Shaping a minibinder against MobC

A lone tryptophan sits near the end of a long, greasy helical surface on MobC, a plasmid mobilization relaxosome protein from Fusobacterium. That surface, rich in leucine and isoleucine and edged with glutamates, is the target of a 65-residue minibinder.

Target sequence: MEKKLKQFTVRLTKEDHLKLILQAEKLNISQAELLRELIRKNLIDDIGELNELLDDLRKVVRNLSNNINQIAKKVNSSILINELEEAKKLHEEITKVWQLLKS

Starting binder: SEKEIKKAERIAELLKEFRDYAGKVQDILDANPDAMSNPDSARKILNNYLEMYKRVQELMEILLQ

Folding the sequences together gives this model.
Amino acid sequence: MEKKLKQFTVRLTKEDHLKLILQAEKLNISQAELLRELIRKNLIDDIGELNELLDDLRKVVRNLSNNINQIAKKVNSSILINELEEAKKLHEEITKVWQLLKS
Amino acid sequence: SEKEIKKAERIAELLKEFRDYAGKVQDILDANPDAMSNPDSARKILNNYLEMYKRVQELMEILLQ
């Protein structure tokens, strides 16, 4: 059996409708097809986009840890002890959550 | 759904705030490449890193949901 399409009606502002018309014409597709493509796009739930975000977060956490260690080596740790301990605690918590996301 | 849109909006907000704090660190380092060796500027840099960690922590918690 063929896939059935559901129909519904949505109202758009004049500005949004103009944007839809222009984008559909630029891509040489119908307005309906453009809307279907926009709906298929998931901001975070697309498996490829999620993997990229996770890789970026891993790099961020590593860079932050490295930079904090640099500060700890260059500054008398007693002066910044509270800030360094907070950073260590946050790093450990983030690492635990990261392991849950990867598992 | 409206729940998923609000989730995406919060993620975007966290990424923007993260980048803003990272920019503040870069501004400090651009003004003084030895800022990490000075206790006063190192504290400023470290406090911005802590704010960045907090955004990463919330972001990861959202993704765990």

The binder's second helix makes most of the contacts, running from target I79 at one end to the tryptophan, W98, at the other. Every structure and binding verdict here is computed, and none has been checked by experiment. Each round mutates the incumbent, meaning the best binder so far, and is judged against it.

Q: Does M to L at position 60 weaken binding?

A: No, it is predicted to strengthen it. Leucine meets the same target residues as methionine (L57, I94, V97, W98 and L101), and binder E61 now touches target V97. The less flexible leucine may fit this hydrophobic patch more snugly. The variant becomes the incumbent.

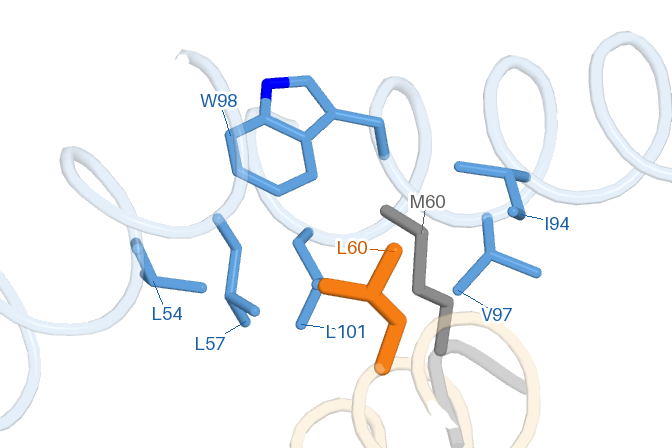
M to L at position 60 near target L57, V97 and W98, with the old side chain gray, the new one orange and target residues blue. Dashes in these pictures mark polar contacts in a single prediction; only those that persist from model to model count as bonds in the text.

Q: Is R to Y at position 43 affinity-enhancing, affinity-reducing or affinity-neutral?

A: Affinity-reducing, by prediction. Arginine forms a salt bridge with target E83 and a hydrogen bond to the backbone of target I79. Tyrosine still rests against target L80 and E83 but makes neither polar link, which probably explains the loss. Arginine stays.

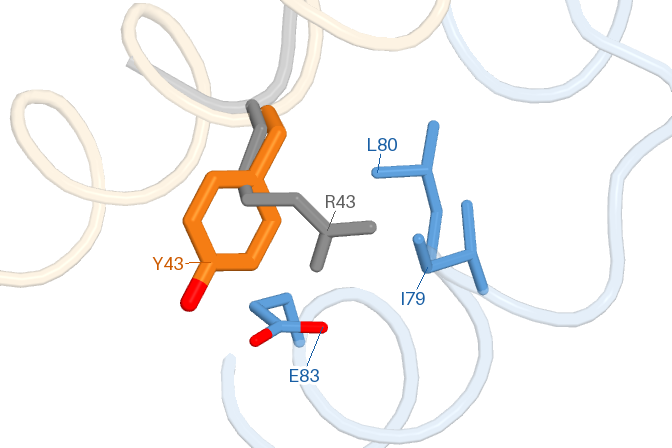
R to Y at position 43, beside target I79, L80 and E83.

Q: Does L to W at both positions 59 and 60 improve binding?

A: No, it is a large predicted regression. Both leucines touch target L57, and binder L60 also reaches the patch around target W98. The variant cannot be placed reliably and is dropped. Excess bulk is a plausible cause, though neither tryptophan can be blamed alone.

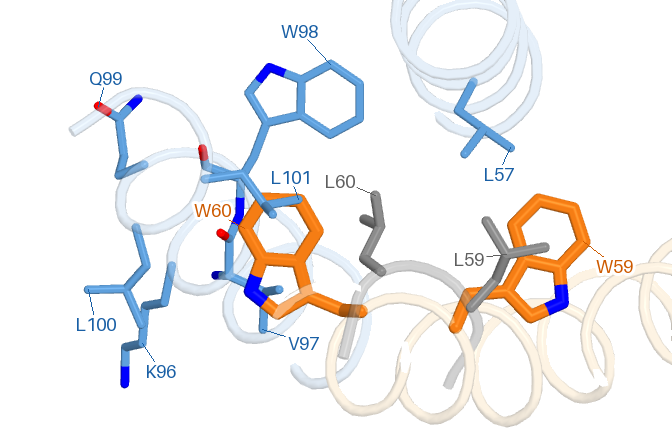
L to W at positions 59 and 60, laid onto the incumbent's pose near target L57, V97 and W98.

Q: Does Y to D at position 53 weaken binding?

A: Yes, in the model it does. Tyrosine lies among target L64, I68, L90 and I94, hydrogen bonding to H91 and the S65 backbone. Aspartate keeps only L90 and brings its negative charge close to target E93. The binder shifts, and fresh contacts from its first helix apparently fail to compensate.

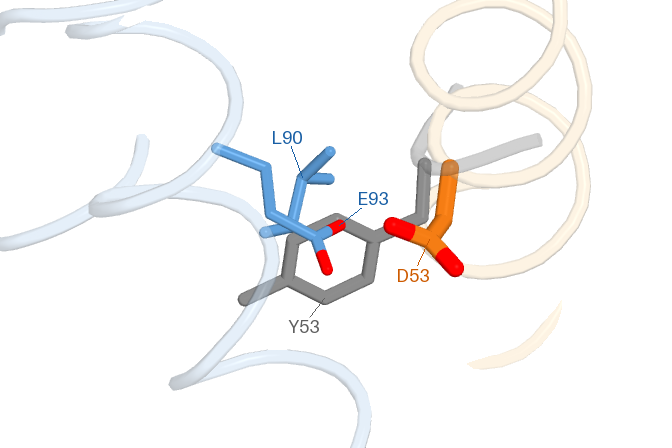
Y to D at position 53 near target L90 and E93, with the old binder laid onto the new pose.

Q: Does Q to K at position 57 enhance affinity, reduce it or leave it alone?

A: It greatly enhances predicted affinity. In the incumbent, glutamine simply leans on target I94. Lysine keeps that contact and forms a salt bridge with target E93, so its greasy stem and positive tip both seem well matched. It is carried forward.

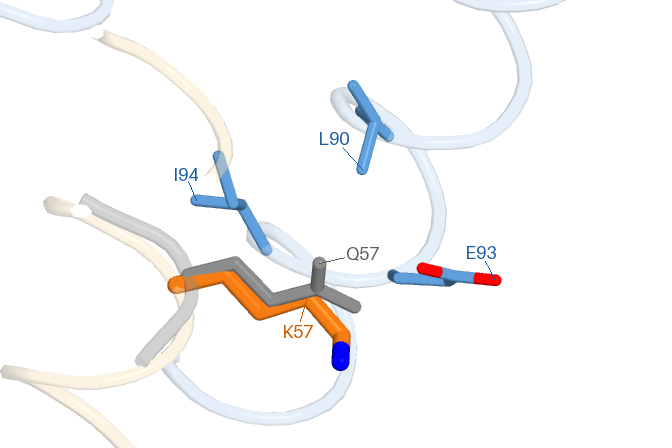
Q to K at position 57, with target L90, E93 and I94.

Q: Is K to H at position 57 an improvement?

A: No, a computed regression. Histidine still touches target E93 and I94, but the salt bridge disappears. Since histidine is shorter and mostly uncharged at neutral pH, this suggests that lysine's advantage lies in delivering a charge.

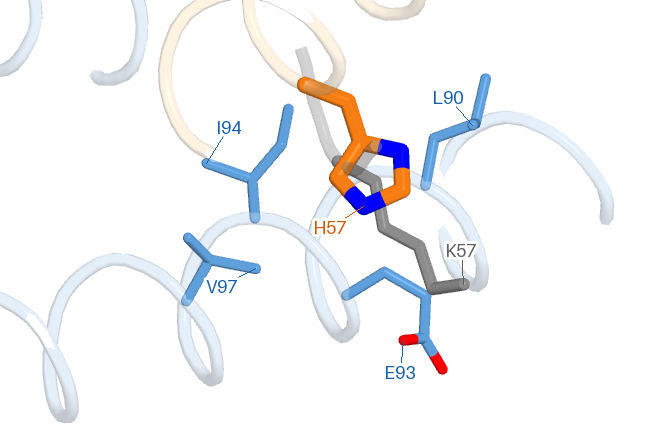
K to H at position 57, with target E93, I94 and V97.

Q: Do F to I at position 18 and L to I at position 50 together weaken binding?

A: No, they strengthen modelled binding, and both are kept. Position 18 gives up its contact with target V60, while position 50 retains target E83, E86 and A87 and adds L90. Binder L15 also picks up target L53. The credit cannot be divided between the mutations.

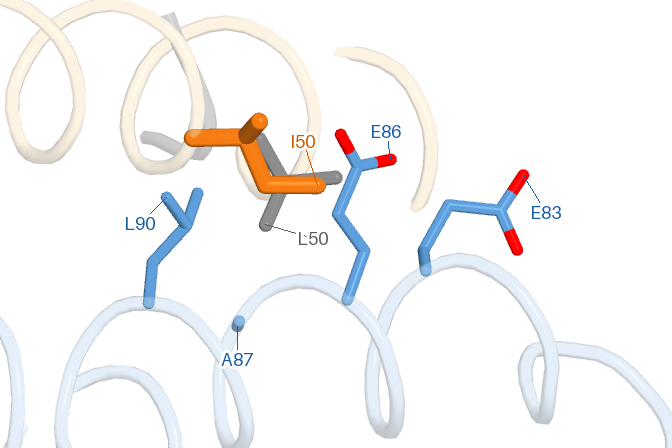
L to I at position 50, against target E83, E86, A87 and L90.

Q: Is I to M at position 50 enhancing, reducing or neutral for affinity?

A: Reducing, according to the prediction. Methionine touches the same target residues as isoleucine, so the contacts do not explain the result. Its greater flexibility may carry a cost.

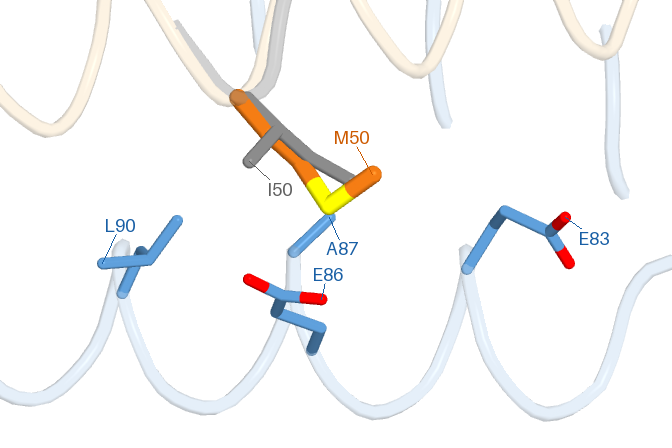
I to M at position 50, amid target E83, E86, A87 and L90.

Q: Does L to A at position 64 improve binding?

A: No; predicted binding is neither better nor worse. Alanine lets go of target L100 but still reaches L101, suggesting that this end of the helix can tolerate a smaller side chain. The incumbent keeps its leucine.

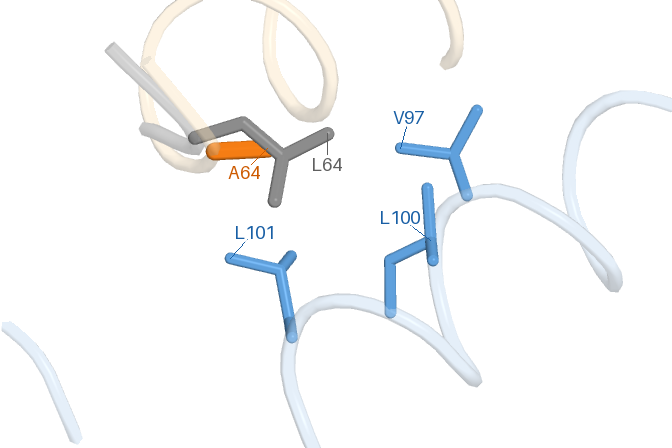
L to A at position 64, near target V97, L100 and L101.

Q: Does L to F at position 15 weaken binding?

A: Yes, the model has it much weaker. Either side chain touches target L53, but distant contacts change: binder P39 and R43 lose their links to target I79, and binder L46 leaves target I68. The larger ring may nudge the whole binder into a poorer fit, despite some new contacts elsewhere.

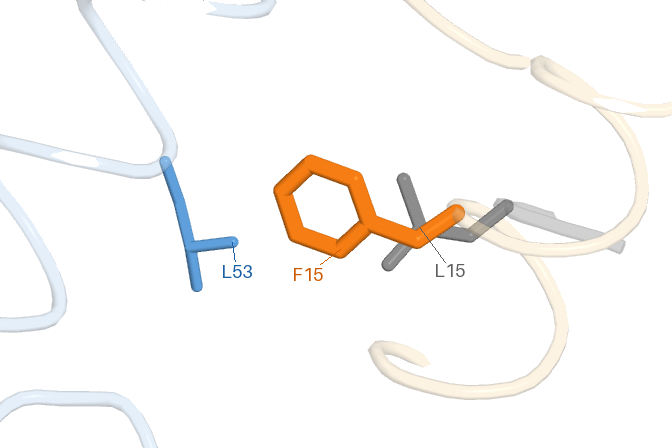
L to F at position 15, next to target L53.

Q: How does I to Q at position 50 rate: affinity-enhancing, reducing or neutral?

A: Strongly reducing, as computed. Glutamine gains a hydrogen bond to the backbone of target E83. However, binder K54 loses its salt bridge to target E86, and binder R43 its bond to target I79. A polar group here seems to unsettle its neighbours.

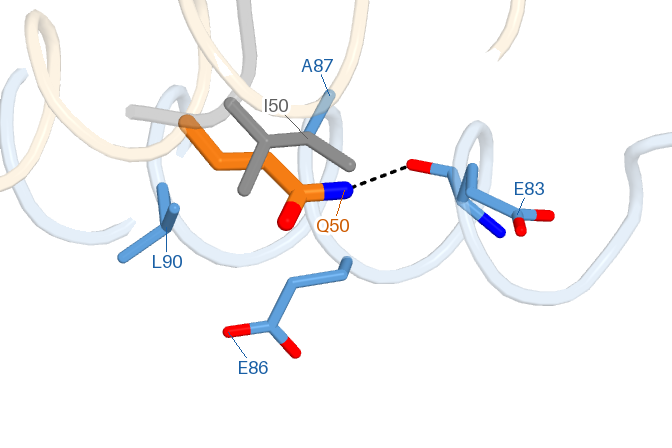
I to Q at position 50, facing target E83, E86, A87 and L90.

Q: Does combining L to W at position 46 with Y to I at position 53 improve binding?

A: No, predicted binding is far worse. Binder L46 and Y53 flank target I68 in the hydrophobic middle of the site. With one enlarged and the other shrunk, no dependable bound arrangement emerges, and their effects cannot be separated.

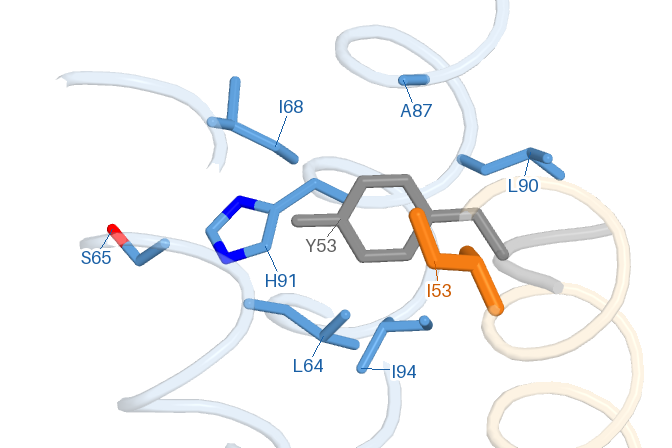
Y to I at position 53, among target L64, I68, H91 and I94.

Q: Does A to F at position 8 weaken binding?

A: No, modelled binding looks unaffected. Alanine touches target I44, whereas phenylalanine finds no lasting partner. This outlying contact probably contributes little, and the incumbent stands.

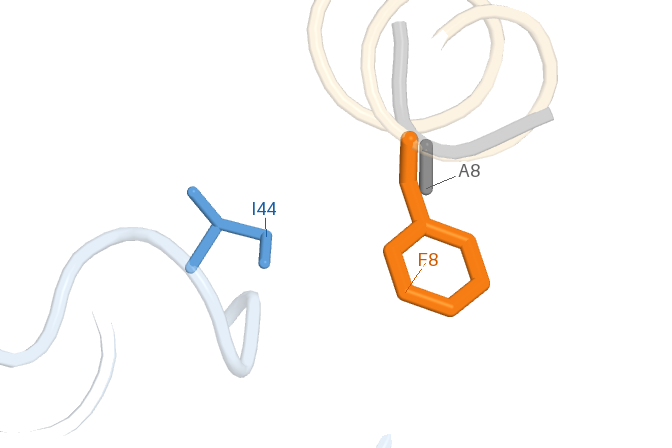
A to F at position 8, near target I44.

Q: Taken together, are E to D at position 4 and L to Q at position 60 affinity-enhancing, reducing or neutral?

A: Sharply reducing, by prediction. Position 4 loses only a glancing contact with target L43. Position 60 loses target L57, W98 and L101, keeping just V97. A polar amide on that greasy patch is the likelier culprit, though neither mutation is tested alone.

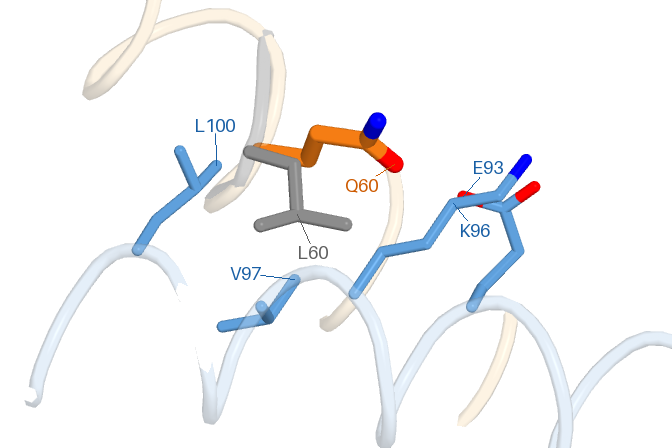
L to Q at position 60 near target V97 and L100, with the old binder laid onto the new pose.

Q: Is L to Y at position 46 an improvement?

A: No, a large computed regression. Leucine nestles among target I68, I71, L80, E83 and L84, while the tyrosine variant has no trustworthy placement. This mostly nonpolar pocket probably lacks room for a ring and its hydroxyl.

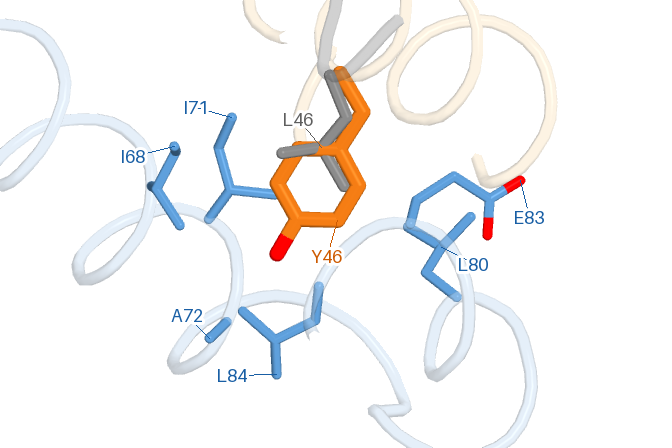
L to Y at position 46, among target I68, I71, L80 and L84.

Q: Does Y to D at position 53 weaken binding in the present incumbent?

A: Yes, and the predicted loss is large. Aspartate again holds only target L90, giving up the ring's broad packing, and binder L46 and Y49 both slip off target I68. With no close approach to target E93 apparent this time, lost packing is the likelier common cause.

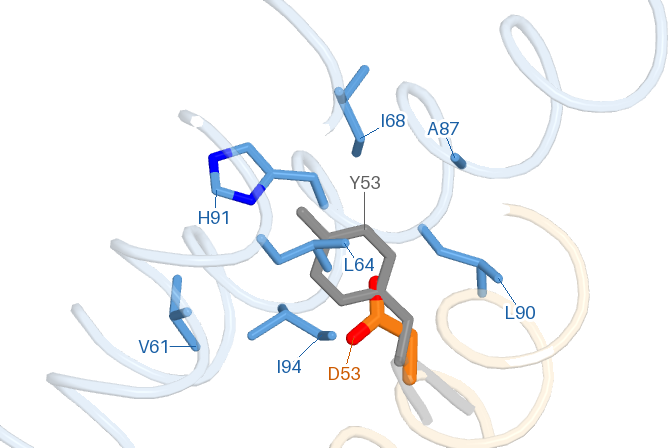
Y to D at position 53, with target L64, I68, L90 and H91.

Q: Is L to I at position 59 affinity-enhancing, affinity-reducing or affinity-neutral?

A: Affinity-enhancing, in the model. Both side chains sit against target L57, but with isoleucine, binder V56 reaches that residue too. The different branching may let the helices settle together more closely. The mutation is kept.

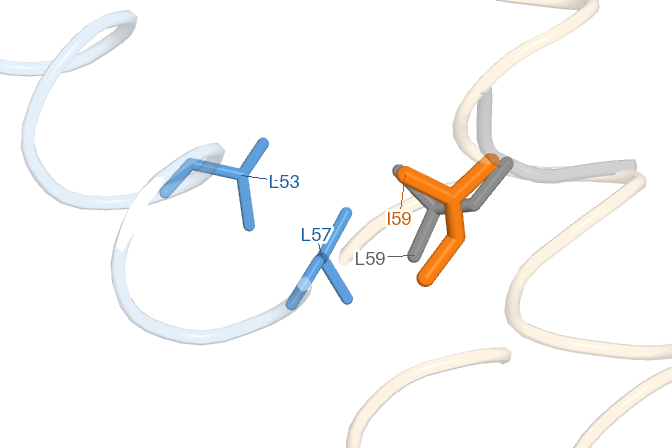
L to I at position 59, beside target L53 and L57.

That variant is the best overall, with far better predicted binding than the start. It carries F to I at position 18, L to I at positions 50 and 59, Q to K at position 57, and M to L at position 60.

Final binder: SEKEIKKAERIAELLKEIRDYAGKVQDILDANPDAMSNPDSARKILNNYIEMYKRVKEILEILLQ

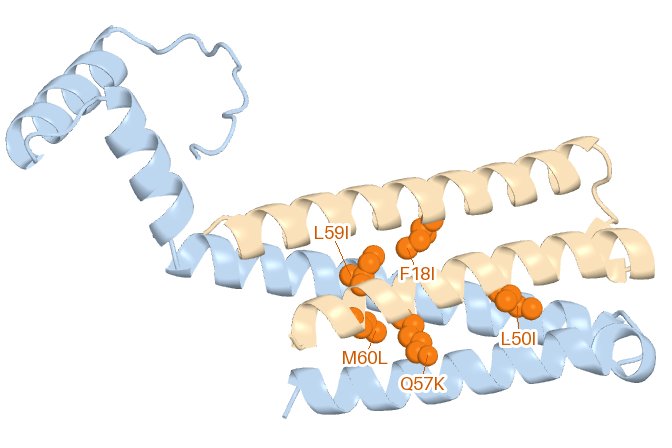
The final complex, with the target pale blue, the binder pale orange and side chains that differ from the start as orange spheres.

For this target, the predictions favor a helix with a closely fitted hydrophobic face. On the binder, that means leucine at 46 for the pocket around target I68 and L84, tyrosine at 53 to span target L64 to I94, and leucine at 60 beside target W98. Isoleucine is preferred at 59, and does better than methionine or glutamine at 50. Along the acidic edge, the models favor long, positive side chains: binder R43, K54 and K57 pair with target E83, E86 and E93, although position 54 is never varied.

Binder positions 8 and 64 look tolerant of the changes tried. The predictions argue against bulky aromatics at 15 or 46, paired tryptophans at 59 and 60, aspartate at 53, glutamine at 50 and probably at 60, and giving up the positive charge at 43 or 57.